The target is a carrier domain-containing protein from Kitasatospora phosalacinea, and the sequence used here may be just one domain of it.

Target sequence: MPTTTPHEARTRLLAWVEANANAPADSTSPLVGTHAVLDSLALISLTLLIEELRGRAIDPEDYADLDRFSSVDNILRHYFTTDEQSDGAPGARA

The site spans helical surfaces and loops from both ends of that chain. The binder is an antibody Fv, numbered sequentially along each chain. Its residues are marked VH or VL, and unmarked residues belong to the target.

Starting design: VH: QVQLQESGPGLVAPSQSLSITCTVSGFSLTSYGVNWVRQPPGKGLEWLGMIDHNGDTHYNSALKSRLSISKDNSKSQVFLKMNSLHTDDTARYYCARLNGTAIDYWGQGTTLTVSS VL: DIVLTQSPASLSASVGETVTITCRASGNLDGFVAWYQQKQGKSPQLLVYYANDLADGVPSRFSGSGSGTQYSLKINSLQPEDFGSYYCQHSYDYPYTFGGGTKLEIK

Computed backbone of the complex, before any changes:
């Protein structure tokens, strides 16, 4: 798969969440925590979709802080704004 | 350090083709995409297209039939070809690194003049 | 294609003033907007990405904001080095497009 655009990624992520949530959901709906609209198995499946859309694995260290997965908006912010292989913020340090 | 440098012909006659080479250093073309952007004298920036880290290309809708972008990862070079040049194609041509969805490092640009 | 309309097209302001440049999109961008500064005779430089995140090395007097179809770049306490042209650009879908630019002149 070619690299997806943020629009395509948002569309596919949101459609998947809407289909697998236990309540109506939008791009701000909580995906983790006590009010999450997804159960643990659904959240695991969502991470596989994120990897598919990115064309790359999620860094295992990212699972130590689930805020990255707390909403579709946060997934887009953390996984679809910079390349995984970047050395940090754009305009980068050496 | 990240650098991009454009090299092109400078002056070309109408109806001919443009070829510009972008040579990059300080990063791998297998890790980052490269955009091409032009700027006519005294005017704004116009996105021409890009080649991503996987080698997939996307083009400006109005110019797509005349553009071709390719790369050689081992030589750290990206190539822009534009056919059927017109005087309106006179501009400064930049290559610039794509970092996810932002263009973070730009070359100095090279000027193309299309004139008979 | 998503069209970006910048306003104003040009702007004069004094050192120390605060200015705001706007970028309206013909379709939703979900925050995938970047801002670039181009000083006369130089290449563009990234200022802001993802609507409100500052690129590395950019002074904190620059800030971006917005959502949906409406985005802004704010420059607090203008400095002499801030004059030049400013462009918004979206990366939500292909093709990417730039706004028409805003020329900022310092009085």
């Amino acid at each position: 798969m070619p690299t997806t655009t943020p629009h395509e990624a948002r569309t596919r992520l949101l459609a998947w969440v809407e289909a697998n949530a236990n309540a109506p959901a939008d791009s701000t709906s909580p995906l983790v925590g006590t009010h999450a609209v997804l159960d643990s198995l659904a959240l695991i499946s969502l991470t596989l979709l994120i990897e598919e859309l990115r064309g790359r694995a999620i860094d295992p260290e990212d699972y130590a802080d689930l805020d990255r997965f707390s909403s579709v908006d946060n997934i887009l912010r953390h996984y679809f704004t910079t390349d995984e292989q970047s050395d940090g913020a754009p305009g980068a340090r050496a | 350090q990240v650098q991009l440098q454009e090299s092109g012909p400078g002056l070309v006659a109408p109806s001919q083709s443009l070829s510009i080479t972008c040579t990059v250093s300080g990063f791998s073309l297998t890790s980052y995409g490269v955009n091409w952007v032009r700027q006519p004298p005294g005017k704004g920036l116009e996105w021409l297209g890009m080649i991503d880290h996987n080698g997939d290309t996307h083009y400006n809708s109005a110019l797509k039939s005349r553009l071709s972008i390719s790369k050689d990862n081992s030589k750290s070079q990206v190539f822009l070809k534009m056919n059927s040049l017109h005087t309106d194609d006179t501009a400064r041509y930049y290559c610039a690194r794509l970092n996810g969805t932002a263009i973070d490092y730009w070359g100095q640009g090279t000027t193309l003049t299309v004139s008979s | 294609d998503i069209v970006l309309t910048q306003s104003p097209a040009s702007l004069s302001a004094s050192v120390g003033e605060t200015v705001t440049i706007t970028c309206r999109a013909s379709g939703n961008l979900d925050g995938f907007v970047a801002w670039y500064q181009q000083k006369q005779g130089k290449s563009p430089q990234l200022l802001v990405y993802y609507a409100n995140d500052l690129a590395d090395g950019v002074p904190s007097r620059f800030s971006g904001s917005g959502s949906g179809t409406q985005y802004s770049l704010k420059i607090n306490s203008l400095q002499p080095e801030d004059f030049g042209s400013y462009y918004c650009q979206h990366s939500y879908d292909y093709p990417y497009t730039f706004g028409g630019g805003t020329k900022l002149e310092i009085k």

All structures and binding outcomes here are computed, not measured. Each trial makes one or more swaps in the baseline, the best design so far.

VL Phe32, in CDR-L1, packs against Pro6, Leu76 and Thr81. Would the VL F32W variant bind more weakly than the baseline, or more strongly? Far more weakly, the prediction says. No reliable pose emerges, perhaps because the larger indole cannot fit where the phenyl ring sits.

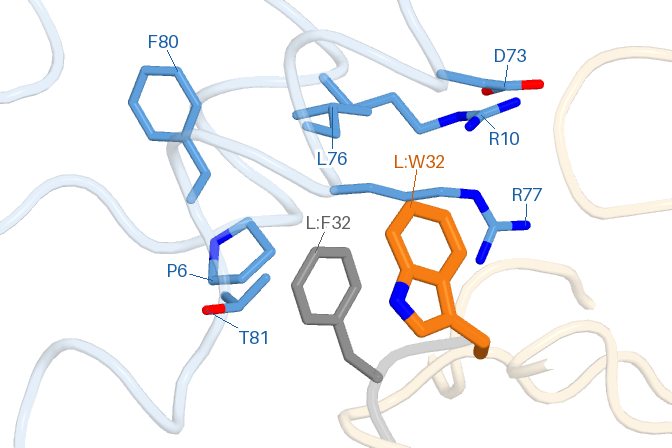
VL F32W near Pro6, Leu76 and Thr81, with the old side chain gray, the new one orange and target residues blue. Each close-up shows one of several predicted models, with close polar atoms joined by dashes; some don't hold up in repeat predictions, and the text doesn't count them.

VL Asp53, in CDR-L2, forms a salt bridge with Arg77. Does VL D53S make the binder less effective? Yes, much less, as modelled. The variant has no dependable placement on the target. Serine is short and neutral, so the lost charge pairing is the likely cause.

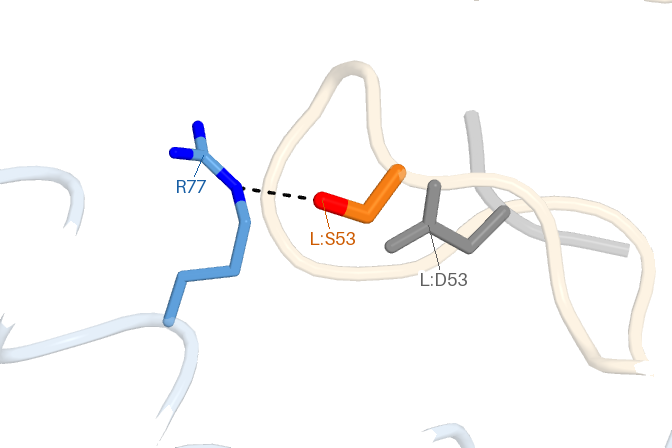
VL D53S beside Arg77.

VL Ala55, in the same loop, only grazes Pro90. Is it true that VL A55H binds about as well as the baseline? No, it is predicted to bind far worse. The complex becomes uncertain, which suggests that even a position with little contact can lack room for a ring.

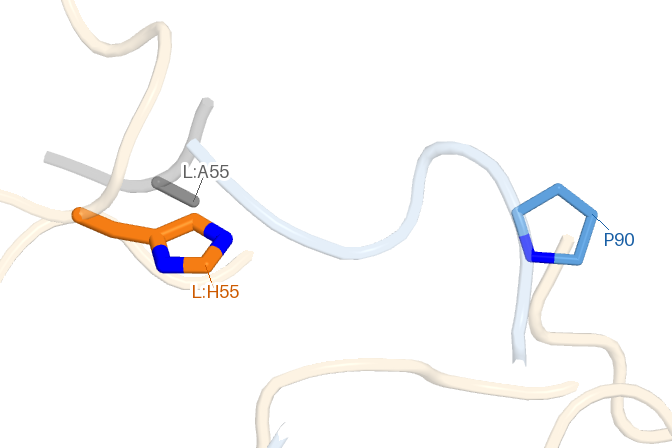
VL A55H beside Pro90.

VH Gly100, in CDR-H3, hydrogen-bonds to Asp83 through its backbone, VL Asp30 forms a salt bridge with Arg10, and VL Ala55 lies at the edge of Pro90. What do VH G100Y, VL D30Q and VL A55F together do to binding? They weaken it greatly in the prediction, leaving no trustworthy pose. Crowding or lost charge could be responsible, but the swaps cannot be judged separately.

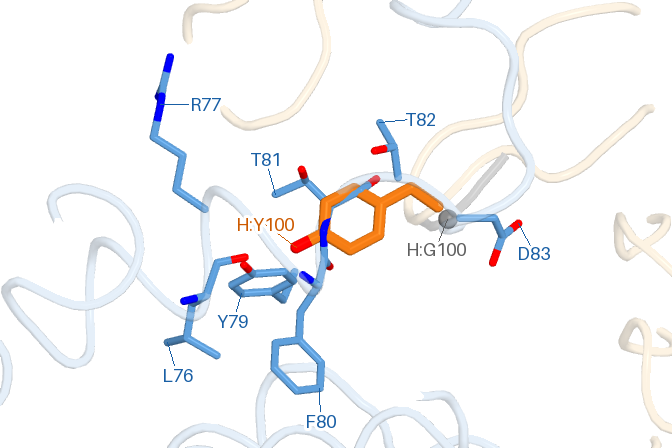
VH G100Y laid onto the earlier design's pose, near Phe80, Thr81, Thr82 and Asp83.

Consider VH A102T, at a CDR-H3 alanine that just brushes Thr81. Does it raise, lower or preserve binding? It raises predicted binding greatly, and the variant becomes the baseline. VH Thr102 hydrogen-bonds to the backbone of Thr81 through both its own backbone and its side chain. Elsewhere, VH Ser31 and VH His53 engage Arg56, and VH Asn99 packs on Thr82. The added hydroxyl probably anchors the loop and helps its neighbors settle.

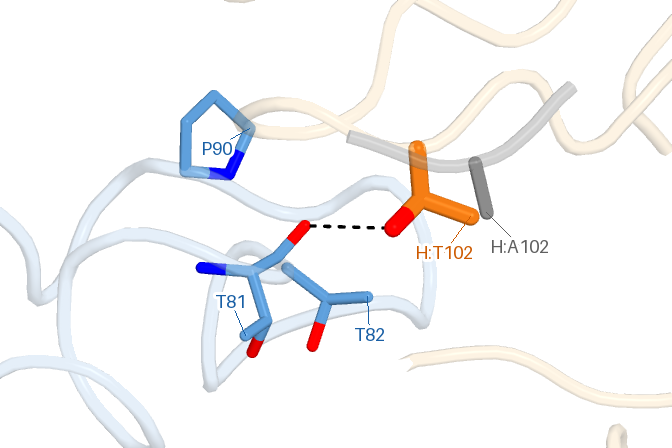
VH A102T with Thr81, Thr82 and Pro90.

In this baseline, VH Tyr32 of CDR-H1 makes only glancing contact with Asp83, Gln85 and Ser86. Does VH Y32K do anything to binding at all? Not really; the computed result is about the same, so the baseline stays. The lysine packs on Asp83 without a salt bridge, perhaps trading one modest contact for another.

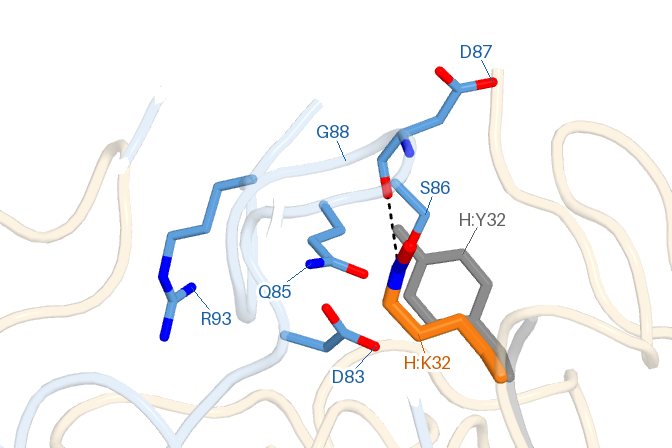
VH Y32K near Asp83, Gln85 and Ser86.

VH Asp56 packs on Pro2, VH Arg97 has no steady target contact, and VL Asn52 skims Arg77. Would a variant with VH D56W, VH R97H and VL N52I bind more weakly or more strongly? Probably neither; it is modelled as roughly equal and is not kept. The tryptophan covers Met1 as well as Pro2, while the histidine and isoleucine hardly reach the target. VH Val2 and VH Tyr32 gain packing, but VH Thr101 loses a hydrogen bond to the Thr81 backbone, so gains and losses may cancel.

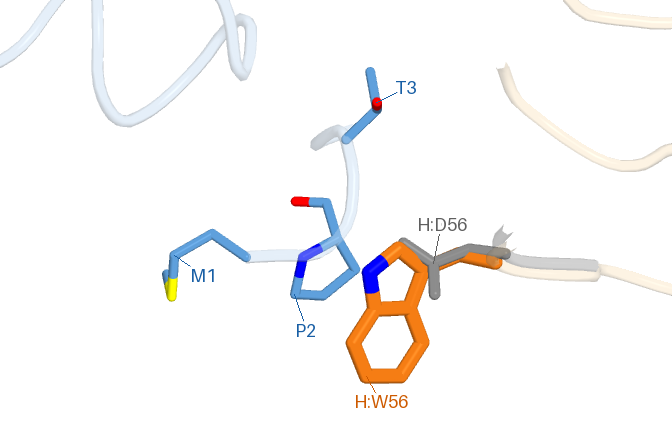
VH D56W with Met1, Pro2 and Thr3.

The backbone of VH Ser31 hydrogen-bonds to Arg56, framework residue VL Tyr49 rests on Thr82, and VL Tyr94 rests on Thr5. Do VH S31E, VL Y49T and VL Y94W make the binder less effective? Yes, it is expected to bind worse. The tryptophan still meets Thr5, but the threonine loses steady contact, the glutamate scarcely reaches Arg56, and VH His53 lets go of that arginine. These losses plausibly explain the decline, though no single swap can be blamed.

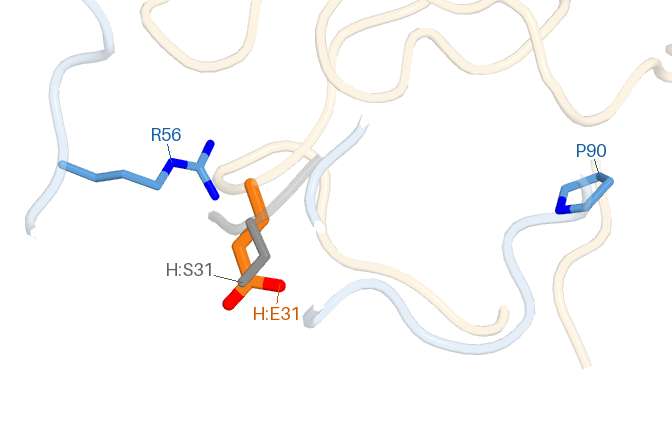
VH S31E with Arg56 and Pro90.

VH Asn99 packs on Thr82 and hydrogen-bonds to the Asp83 backbone, VL Asp53 pairs with Arg77, and VL Ser91 lightly touches Pro6. True or false: VH N99H, VL D53Y and VL S91N together leave binding about equal? False; the variant is predicted to bind worse. The histidine keeps the packing but drops the hydrogen bond, the tyrosine packs on and hydrogen-bonds to Arg77, and the new asparagine changes little. VL Phe32 also shifts from Phe80 to Leu76. As with serine at VL position 53, the missing charge may matter, although it is not isolated here.

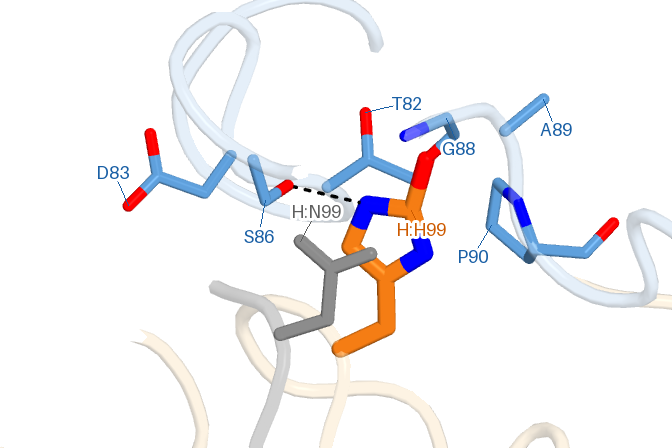
VH N99H near Thr82 and Asp83.

VH Asn54 grazes Met1, Thr3 and Gly55, VL Phe32 packs on Pro6, Phe80 and Thr81, and VL Tyr94 lies against Thr5. What do VH N54L, VL F32V and VL Y94N do to binding? They sharply weaken it in the model, and no convincing complex forms. Valine may underfill the space that tryptophan seemed to crowd, but the other swaps could contribute.

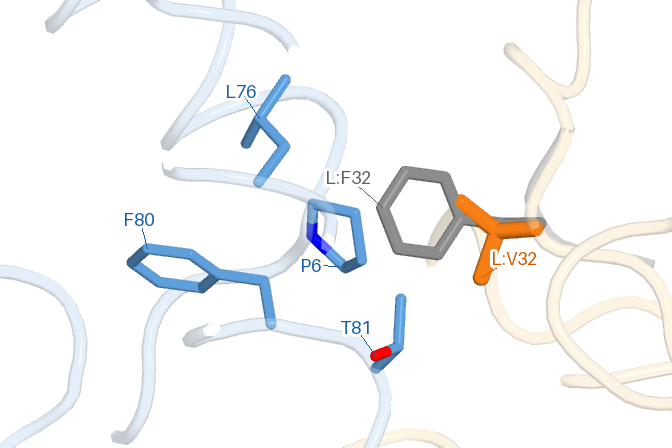
VL F32V laid onto the earlier design's pose, with Pro6, Leu76, Phe80 and Thr81.

VH Thr101 packs on Pro6 and hydrogen-bonds to the backbones of Phe80 and Thr81. Does VH T101I raise, lower or preserve binding? It lowers predicted binding greatly, and the pose is left unresolved. Isoleucine keeps the branched shape but adds bulk and lacks the hydroxyl, probably leaving target backbone groups without a partner.

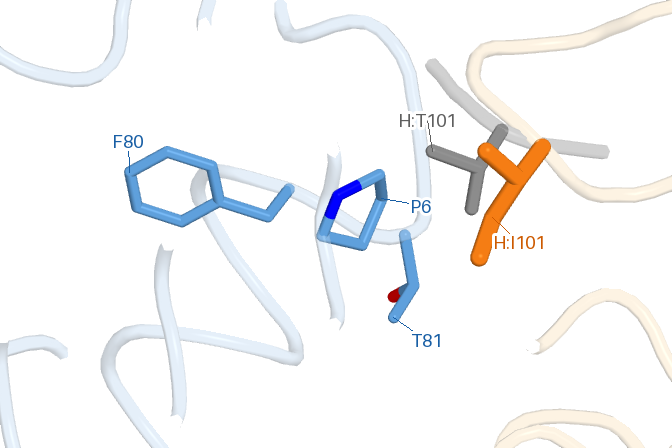
VH T101I with Pro6, Phe80 and Thr81.

In CDR-H2, VH His53 packs on and hydrogen-bonds to Arg56, and VH Asp56 touches Pro2. In CDR-L3, VL Tyr94 packs on Thr5. Do VH H53Y, VH D56H and VL Y94D do anything to binding at all? Yes, they strengthen it in the prediction, and all three enter the baseline. The tyrosine keeps both Arg56 contacts and adds a hydrogen bond to the Arg54 backbone. The histidine covers Met1 and Pro2, while the aspartate largely leaves Thr5. The tyrosine's reach is a plausible source of the gain, but the credit belongs to the set.

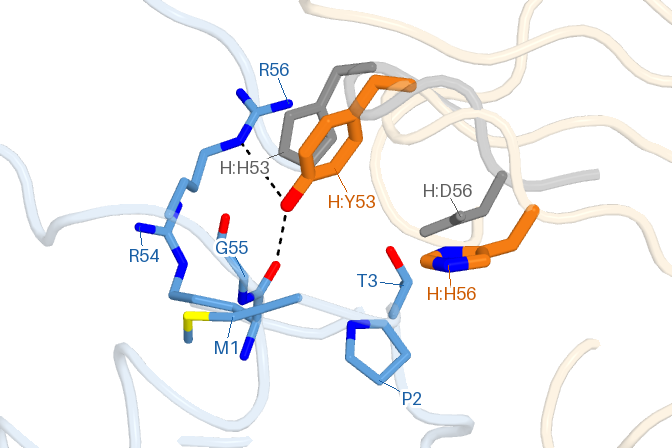
VH H53Y and VH D56H near Met1, Pro2, Arg54 and Arg56.

VL Tyr92 packs on Pro6 and His7 and shares a backbone hydrogen bond with His7. Would VL Y92Q bind more weakly than the baseline, or more strongly? Far more weakly, by the computed result. Glutamine keeps the His7 contacts and adds a hydrogen bond, but gives up Pro6. Although new bonds appear elsewhere, VL Asp93 releases His7 and VH Tyr53 loses its bond to Arg56. Extra polar contacts apparently cannot replace a ring lying against proline.

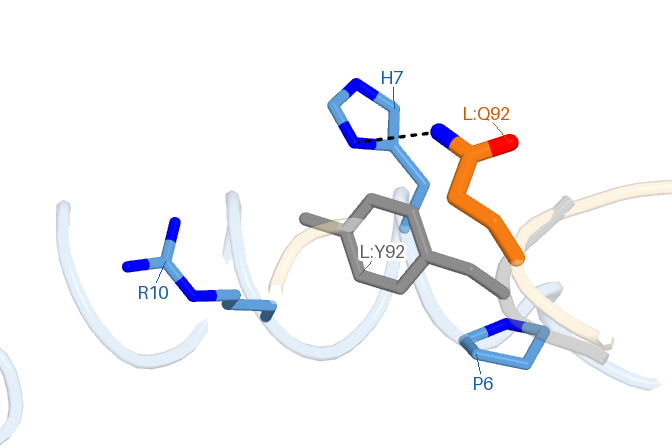
VL Y92Q with Pro6, His7 and Arg10.

VH Asp52 packs on and hydrogen-bonds to Thr3, VL Asp93 does the same with His7, and VL Leu54 has no regular target contact. Do VH D52Q, VL L54H and VL D93E make the binder less effective? Yes, according to the prediction. The glutamine keeps only the packing, the glutamate keeps only the hydrogen bond, and the histidine stays clear of the target. The longer side chains may fit less neatly, though their effects are not separated.

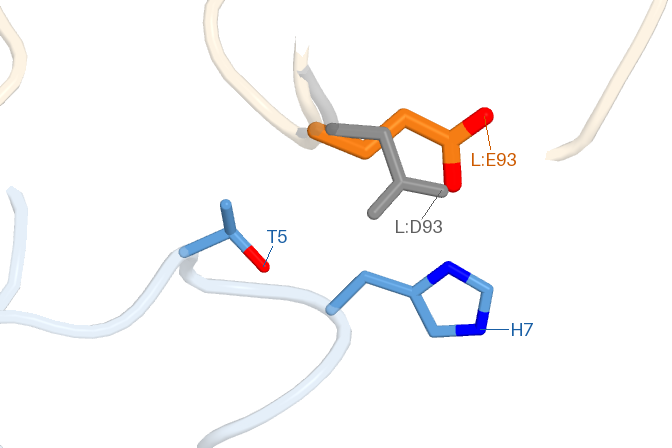
VL D93E with Thr5 and His7.

VL D93S changes that His7-binding aspartate alone. Is it true that this variant and the baseline bind about equally? No, the variant is modelled as binding worse. Serine only brushes Thr5 and His7. Taken with the glutamate variant, this suggests that aspartate has a suitable reach for both bonding and packing.

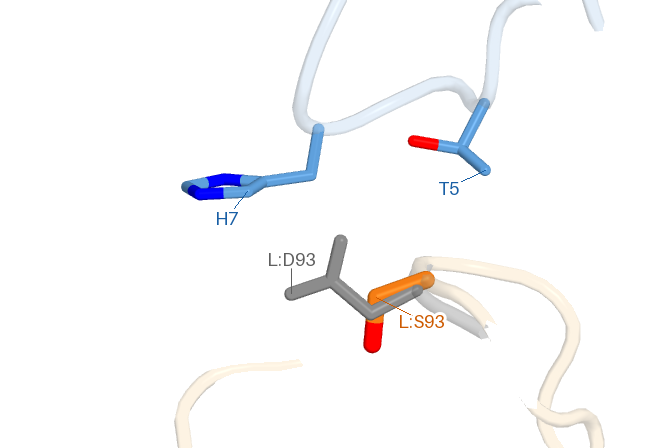
VL D93S with Thr5 and His7.

VL Tyr50, in CDR-L2, packs on Arg77 and Thr81. What does VL Y50V do to binding? It weakens predicted binding greatly. Valine still packs on both residues, VL Asn52 gains a hydrogen bond to Arg77, and VH Tyr32 gains packing on Ser86, so the contacts do not explain the drop. The ring's broad face may offer something a small branched side chain cannot.

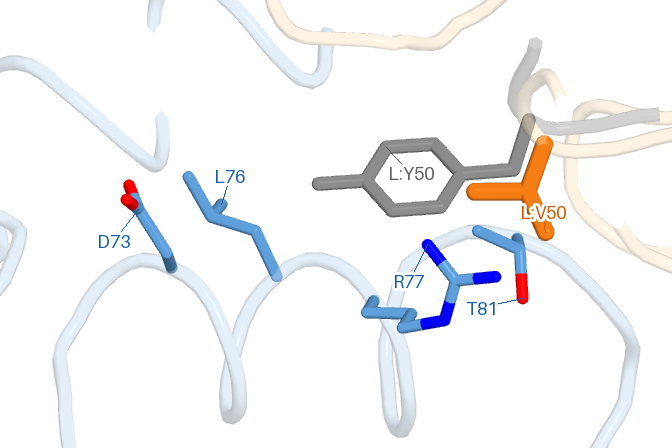
VL Y50V near Arg77 and Thr81.

The best design overall carries VH H53Y, VH D56H, VH A102T and VL Y94D. It is predicted to bind far better than the start, with moderate confidence in the modelled interface.

Final design: VH: QVQLQESGPGLVAPSQSLSITCTVSGFSLTSYGVNWVRQPPGKGLEWLGMIDYNGHTHYNSALKSRLSISKDNSKSQVFLKMNSLHTDDTARYYCARLNGTTIDYWGQGTTLTVSS VL: DIVLTQSPASLSASVGETVTITCRASGNLDGFVAWYQQKQGKSPQLLVYYANDLADGVPSRFSGSGSGTQYSLKINSLQPEDFGSYYCQHSYDDPYTFGGGTKLEIK

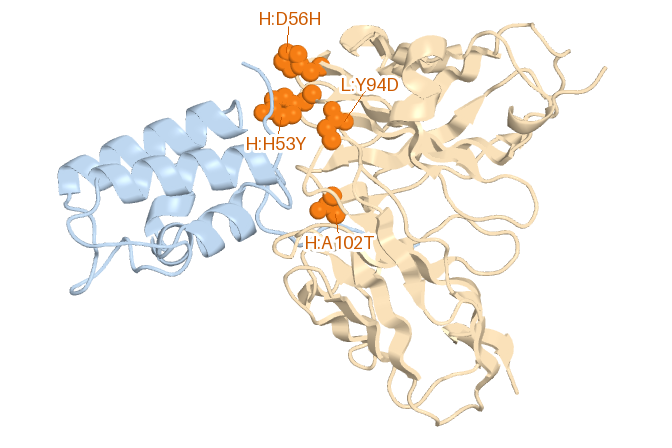
The final complex, with the target pale blue, the binder pale orange and side chains that differ from the start shown as orange spheres.

The predictions favor small hydroxyl-bearing side chains facing the Phe80–Thr81 backbone, supplied by VH Thr101 and VH Thr102. Around them they favor aromatic rings: VL Phe32 against Pro6, Leu76 and Phe80, VL Tyr92 against Pro6 and His7, and VL Tyr50 against Arg77 and Thr81. Aspartate suits VL position 53, opposite Arg77, and VL position 93, opposite His7. Less certain, because they were changed only in groups, are VL Asp30 at Arg10, VH Asp52 at Thr3, VH Asn99 at Asp83, VH Tyr53 at Arg56 and VH His56 at Met1 and Pro2.

The predictions argue against enlarging VL Phe32, placing a ring at VL Ala55, replacing the VL Tyr50 or VL Tyr92 rings with smaller side chains, removing the VH Thr101 hydroxyl, or neutralizing VL Asp53 or VL Asp93.